# Designing a minibinder for the C-terminal strand of LexA

This 91-residue minibinder covers the C-terminal strand of a gammaproteobacterial LexA repressor, along with a neighbouring hydrophobic patch and several flanking loops. Its fourth strand pairs with the target strand through backbone hydrogen bonds.

Target sequence: MNNLFYLNPNRQQPLWHPDLQPLFTEADEVVEIPLLGYVSAGQPVDIPEERENVLIPKGMLRKNSYALRVRGYSMVDENIQDGDIIVIEKRETAANGQTVVAMINGEQVTLKRFYIEAEGIRLQPANQAMQPIYLRHEQVQILGIVSGVIRHCQ

Starting binder: MSIRVHTLEDLMRLLRRELPGAELRLYENPEDSRADPEDPPLQPELYTDPRTGRFKGAVKIYLRVRFPSGRVERWLIAVLSDGTVWMFFHF

Structure prediction before any mutation:
């Protein structure tokens, strides 16, 4: 689907979807961001050969935003479900308690809550059935912070 | 099976299924979802057919969710004319 909207803000703009009723205002303007693949608990991100975009409300946009689809259940207690699309602000650092996309040992990409501890990093699942991952600082590379979630309800 | 949402009743049924045990409040104005009003009134006559209750077309509505843990989330819900539902929320 190719629903392109003009991205120059504060101009006259169409409704972000022709099917939407006039309850929407300028704050409901949408933008496209790249959808770069999937994130799974403990699995590498699959990068598709085809480029895909997703429309998000403009208010969800952060600097250097991109999106990933979620596979798995490691974050269900934070209301992030298998099949959701997460919006990510690209960053190299994170604060305690933030939900991050992180690379472990240059190989595995994971979605977890991030904590700095005296001896290293704790990557915490939001799932009571799963155990945290304890790592040294040099084993963890932050790829971005989750800033939003999109769910197609079925 | 996909559920298509064509009325406010359909929407609440979907939300109860997706968010069991949560306290749910619908708002039409995003400023209301930020304030702590107890009962901002909905004005369904603006976007539903009074005879059937069905949405006249696509609608946007806001949702405040209070989970049993006490955590609060604020969502934007888009209901398209074909009854499909998209939800958008921040951390």
């Amino acid at each position: 689907m190719n629903n392109l909207f003009y991205l120059n803000p504060n101009r006259q703009q169409p409704l972000w979807h022709p099917d939407l009723q006039p309850l929407f205002t300028e704050a409901d303007e949408v933008v496209e961001i790249p959808l770069l693949g999937y994130v799974s608990a403990g699995q590498p991100v699959d990068i598709p050969e085809e480029r895909e975009n997703v429309l998000i409300p403009k208010g969800m946009l952060r600097k250097n935003s991109y999106a990933l689809r979620v596979r798995g259940y490691s974050m269900v207690d934070e209301n992030i479900q298998d099949g959701d699309i997460i919006v990510i602000e690209k960053r190299e650092t994170a604060a305690n308690g933030q939900t991050v996309v992180a690379m472990i040992n240059g190989e595995q990409v994971t979605l977890k809550r991030f904590y700095i501890e005296a001896e290293g990093i704790r990557l915490q699942p939001a799932n009571q059935a799963m155990q945290p991952i304890y790592l040294r600082h040099e084993q963890v590379q932050i790829l971005g912070i989750v800033s939003g979630v999109i769910r197609h309800c079925q | 099976m996909s559920i298509r949402v064509h009325t406010l009743e359909d929407l609440m049924r979907l939300l109860r299924r997706e968010l069991p045990g949560a306290e749910l409040r619908l708002y039409e104005n995003p400023e209301d979802s930020r304030a702590d009003p107890e009962d901002p009134p909905l004005q369904p006559e603006l976007y539903t057919d009074p005879r059937t209750g069905r949405f006249k077309g696509a609608v946007k509505i806001y949702l405040r969710v209070r989970f049993p843990s006490g955590r609060v989330e604020r969502w934007l819900i888009a209901v398209l004319s074909d009854g499909t539902v998209w939800m958008f929320f921040h951390f």

All structures and outcomes here come from computation, not measurement. Mutations always refer to the binder, and each design is built on and compared with the baseline, the best design so far.

## The paired strand and its flanking loops

The first design is K60R/F89L. K60 lies against target F24 and forms a salt bridge with target D28, while F89, on the fourth strand, touches target N79 and V149. Compared with the start, the predicted outcome is a gain. R60 loses the salt bridge, L89 keeps the backbone bond to target V149, and binder W75 now meets target V149 and R151. The smaller leucine may make room for that tryptophan, though neither mutation is tested alone. Both carry forward.

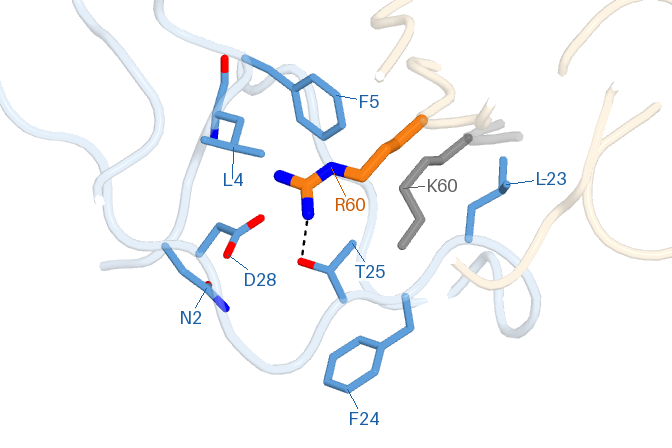
K60R, with the old side chain gray, the new one orange, and target residues including L23, F24 and D28 blue. Throughout, dashed lines are the polar contacts of just the one model drawn; the discussion ignores those that don't recur across predictions.

Next comes S2Q/R71Y/S81Y. R71, on the third strand, hydrogen-bonds to the backbone of target D77, and the two loop serines graze target Q154 and Q13. Affinity is estimated to be close to the baseline's. Y71 rests on target R113 and A126, and Q2 on target Q154, so new packing may offset the lost bond. The baseline stays.

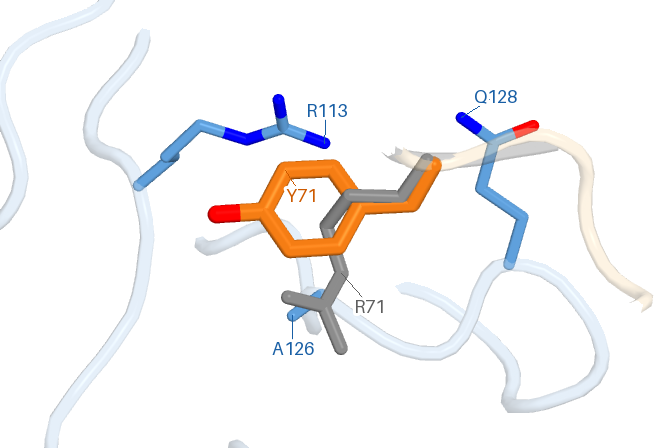
R71Y near target R113, A126 and Q128, with the old binder laid onto the new pose.

R71Q/L80N changes the same arginine and a third-strand leucine that touches target R11 and L15. This binder is predicted to be a comparable hit, and is not kept. The pose shifts, with Q71 reaching target A126 and N80 making little contact. A new salt bridge from binder E31 to target R11 may compensate.

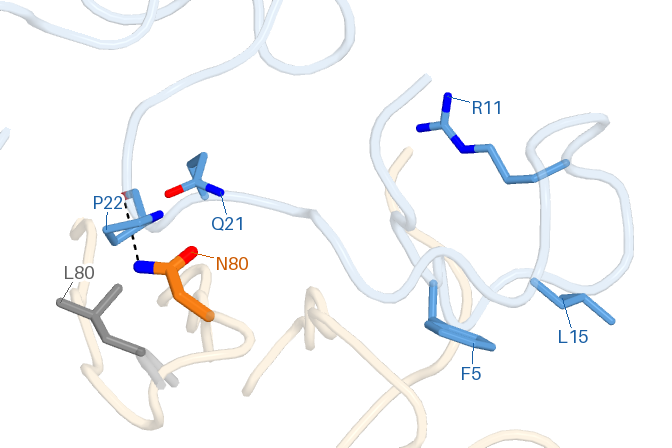
L80N among target R11, L15, Q21 and P22.

In I3E/R60K/H90F, I3 only grazes target Q154, R60 skims the loop around target L23, and H90 sits on target M60. The computed result is a gain over the baseline. In a shifted pose, F90 covers target P57, G59 and M60, K60 hydrogen-bonds to the backbone of target L23, and E3 has no lasting contact. Phenylalanine plausibly suits this nonpolar patch better than histidine, but its share cannot be separated out. All three mutations join the baseline.

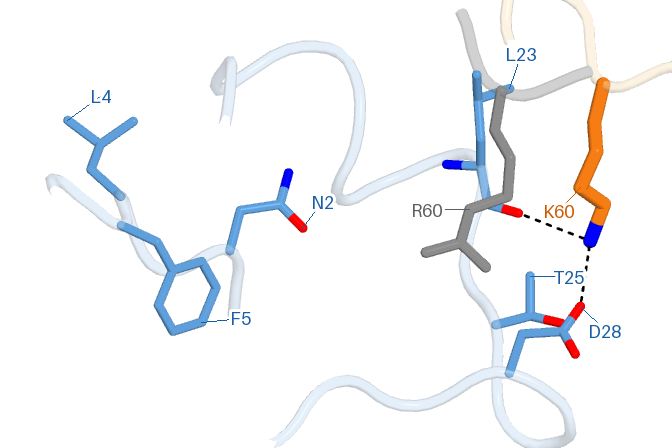
R60K beside target L23, T25 and D28.

## The hydrophobic face of the sheet

W86K/F90G replaces two fourth-strand aromatics: W86, which touches target L15, H17, L20, I150 and H152, and F90 on the target M60 patch. Estimated affinity is about the same as the baseline's. K86 keeps only target H152, and the G90 backbone bonds to target R62. The pose shifts, but the contacts do not really explain why so much packing can go. Neither mutation is kept.

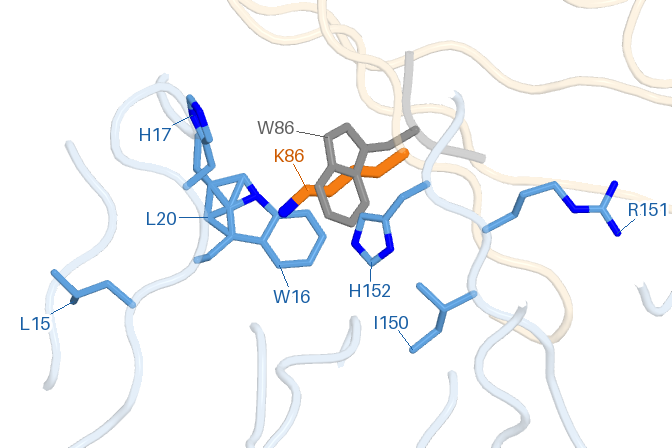
W86K with target L15, H17, L20, I150 and H152.

A78W/F88W enlarges two side chains. A78, on the third strand, brushes target L20 and L23, while F88 nestles among target W16, L20, F24, P57, M60 and I150. The model makes this a far weaker hit than the baseline. No reliable pose emerges, so crowding by the two tryptophans is only a guess.

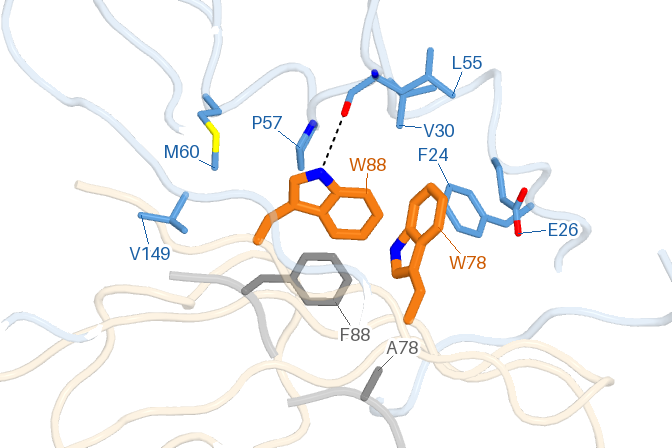
F88W and A78W with target residues including F24, P57 and M60.

S2H/A78R changes that alanine along with S2, which now rests on target Q154. The predicted outcome is a large loss. H2 gains a bond to the backbone of target Q154, but R78 hardly reaches the target, and binder W86 loses target L15 and L20 as the pose moves. Position 78 may have little room for a large residue.

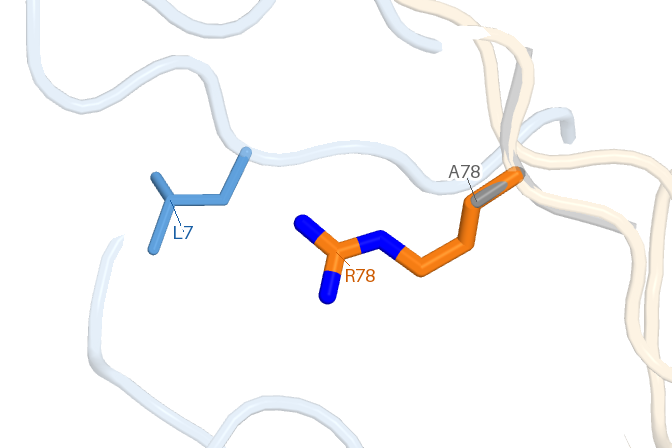
A78R near target L7, with the old binder superimposed on the new pose.

In E23R/L80E, binder E23 has no stable target contact, whereas L80 now lies against target H17, D19 and L20. Affinity is estimated to be lower than the baseline's. Neither new residue holds a contact, and the pose shifts. A carboxylate probably fits poorly beside the target's acidic D19 and nonpolar L20.

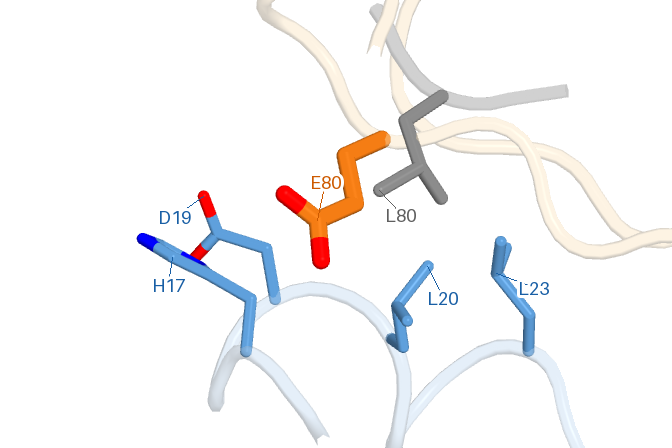
L80E beside target H17, D19, L20 and L23.

K60T/T84K replaces the lysine bonded to target L23 and a threonine that grazes target H152. This binder is expected to be a much weaker hit. T60 bonds to target R11 in an altered pose, while K84 still only grazes target H152. Threonine may be too short to hold the lysine's place on the loop.

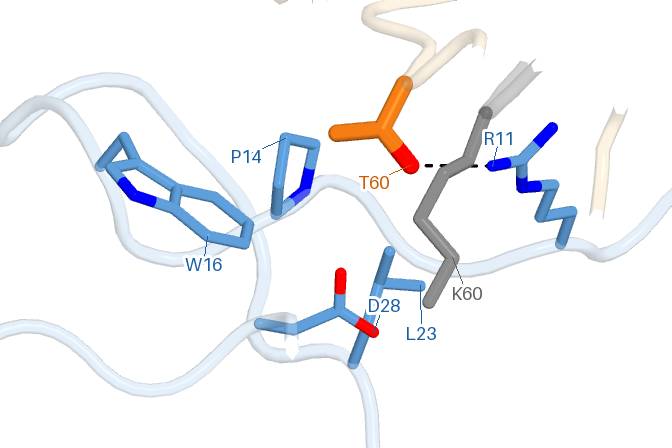
K60T with target R11, W16, L23 and D28.

W86Y/F90M returns to the aromatics over target I150 and M60. Against the baseline, the computed outcome is a large loss. M90 keeps the same partners, but Y86 retains only target L15 and H152, and binder F91 loses its backbone bond to target S147. Looser strand pairing may contribute, since reduced size alone would not account for W86K/F90G being tolerated.

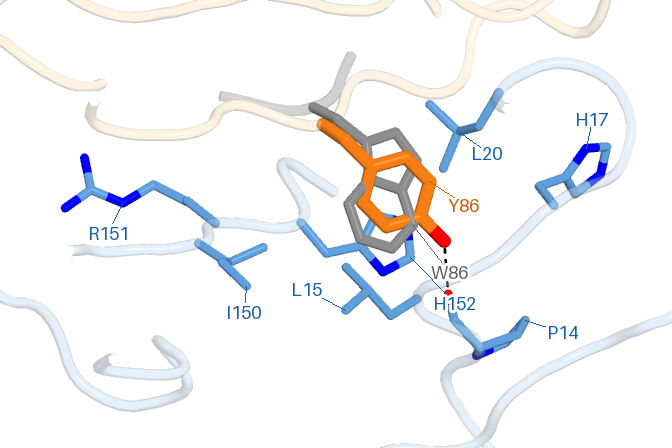
W86Y among target L15, H17, L20, I150 and H152.

V59I/W86L changes that broadly packed tryptophan and a second-strand valine just within reach of target L23. Estimated affinity falls below the baseline's. I59 makes no steady contact, L86 touches only target H152, and binder F88 loses target W16 and F24. The cost may lie partly in this disturbed neighbouring packing.

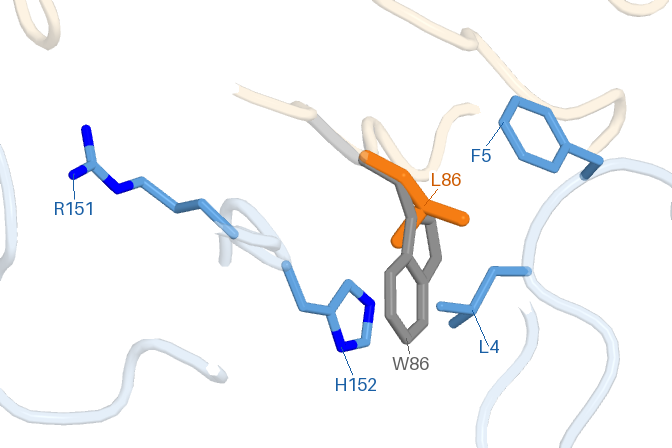
W86L near target R151 and H152, with the old binder overlaid on the new pose.

K60D/M87E swaps the lysine on target L23 and a methionine that pairs with target R151 and leans on C153. The prediction is a far weaker hit. E87 preserves those contacts, but D60 sits near target D28 and the pose shifts. Repulsion between the two aspartates is a likely contributor.

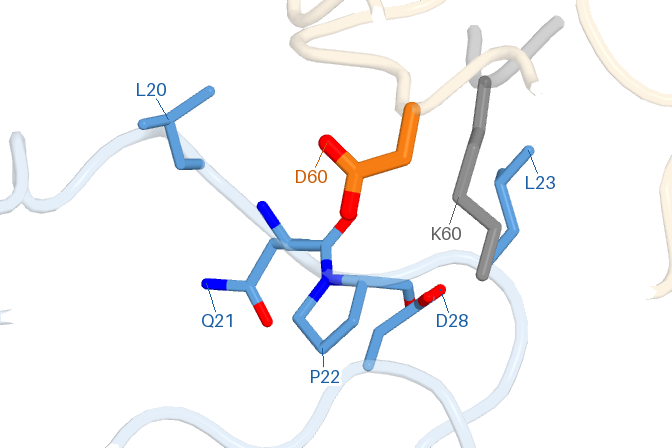
K60D near target P22, L23 and D28.

L80M/F88H alters the leucine beside target H17 and the phenylalanine in the hydrophobic cluster. The modelled outcome is a large loss. The pose moves, M80 loses steady contact, and H88 keeps target F24, P57, M60 and I150 but drops W16 and L20. A smaller, more polar ring probably suits this site less well, although L80M may share the blame.

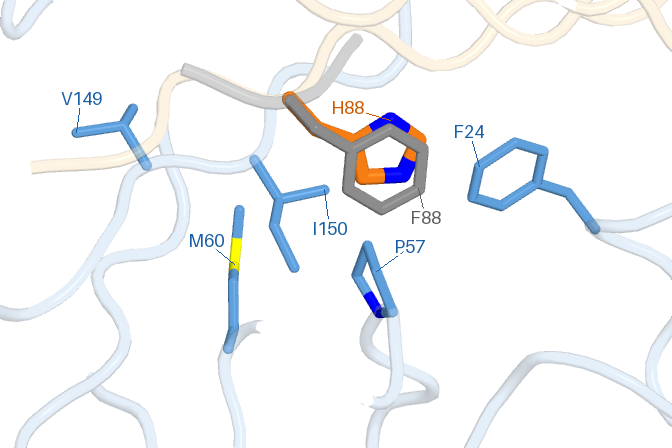
F88H with target F24, P57, M60 and I150, the old binder laid onto the new pose.

## The strand tip and the rim

In S2T/A58R/F91H, loop residues S2 and A58 touch target Q154 and L23 respectively, and F91 spreads over target T99 and V146 through V149. Affinity is estimated to be near the baseline's. H91 packs less but keeps the backbone bond to target S147, T2 bonds to target Q154, and R58 forms a salt bridge with target D19. These changes may balance out, and none is kept.

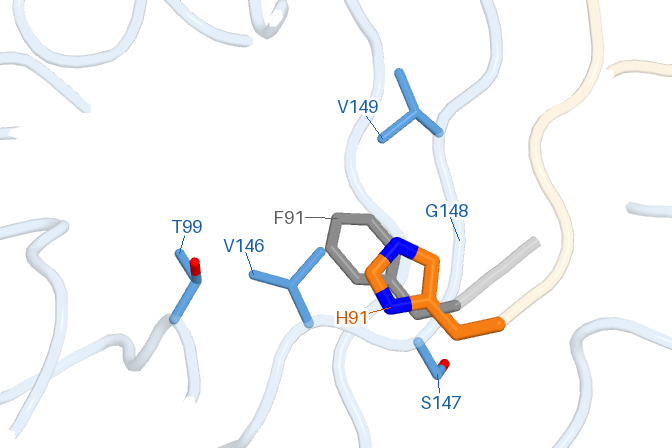
F91H against target T99 and V146 through V149.

W75S/F91H pairs the same terminal mutation with removal of a tryptophan that now only skims target N79 and R151. This is predicted to be a comparable hit, so the baseline stands. S75 has no lasting contact, while H91 touches target V146 and still bonds to S147. The backbone at position 91 seems to matter more than the choice of ring.

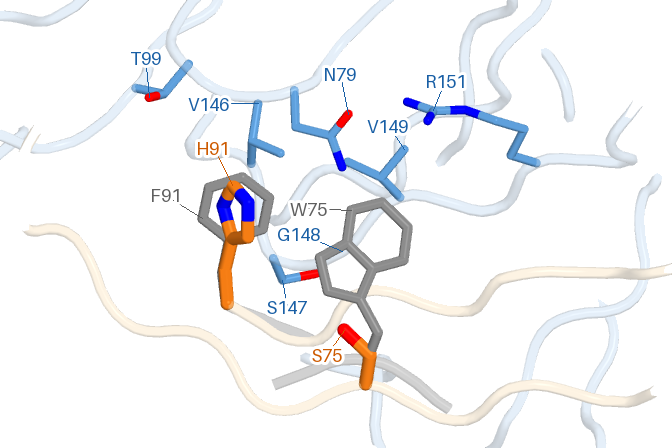
F91H and W75S with target residues including N79, V146, S147 and R151.

A58L/L89Q changes the alanine on target L23 and the leucine that both lies against and pairs with target V149. The predicted outcome is a gain over the baseline. L58 just brushes target P22, and Q89 keeps only the backbone bond. Binder W75 gains contact with target R151, while binder K60 loses its hydrogen bond to target L23. These contacts offer no clear explanation. Both mutations carry forward.

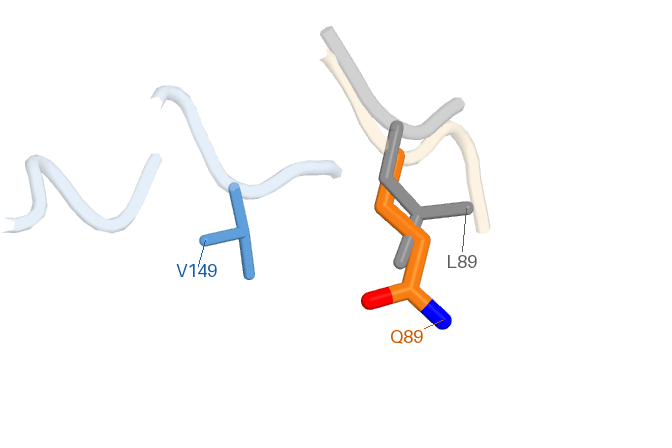
L89Q beside target V149.

## What this LexA surface wants

The best design overall carries I3E/A58L/F89Q/H90F relative to the start. It is predicted to bind far better than the starting binder, and its interface is modelled with confidence.

Final binder: MSERVHTLEDLMRLLRRELPGAELRLYENPEDSRADPEDPPLQPELYTDPRTGRFKGLVKIYLRVRFPSGRVERWLIAVLSDGTVWMFQFF

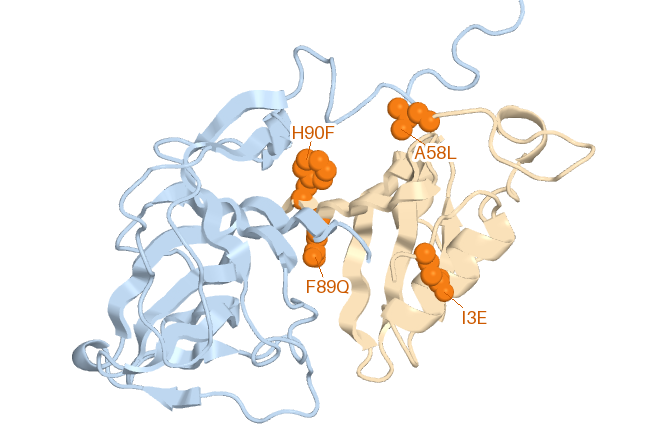
The final complex, with the target pale blue, the binder pale orange, and side chains that differ from the start as orange spheres.

The predictions favor a strand whose backbone at binder positions 85, 87, 89 and 91 pairs with target C153, R151, V149 and S147. Some of these side chains can be polar: glutamine works at 89, and histidine is tolerated at 91.

On the strand's other face, the favored set is W86 over target I150 and H152, F88 among target F24, P57, M60 and I150, and F90 over target P57, G59 and M60. Both designs that replace F88 fare far worse. The case for W86 and F90 is less firm, because W86K/F90G breaks even.

Around the strand, the predictions favor a long, basic side chain at binder position 60 and a small one at 78. They argue against aspartate or threonine at 60, bulk at 78, glutamate at 80, and tyrosine or leucine at 86. Every design changes several residues at once, so each of these preferences remains an inference.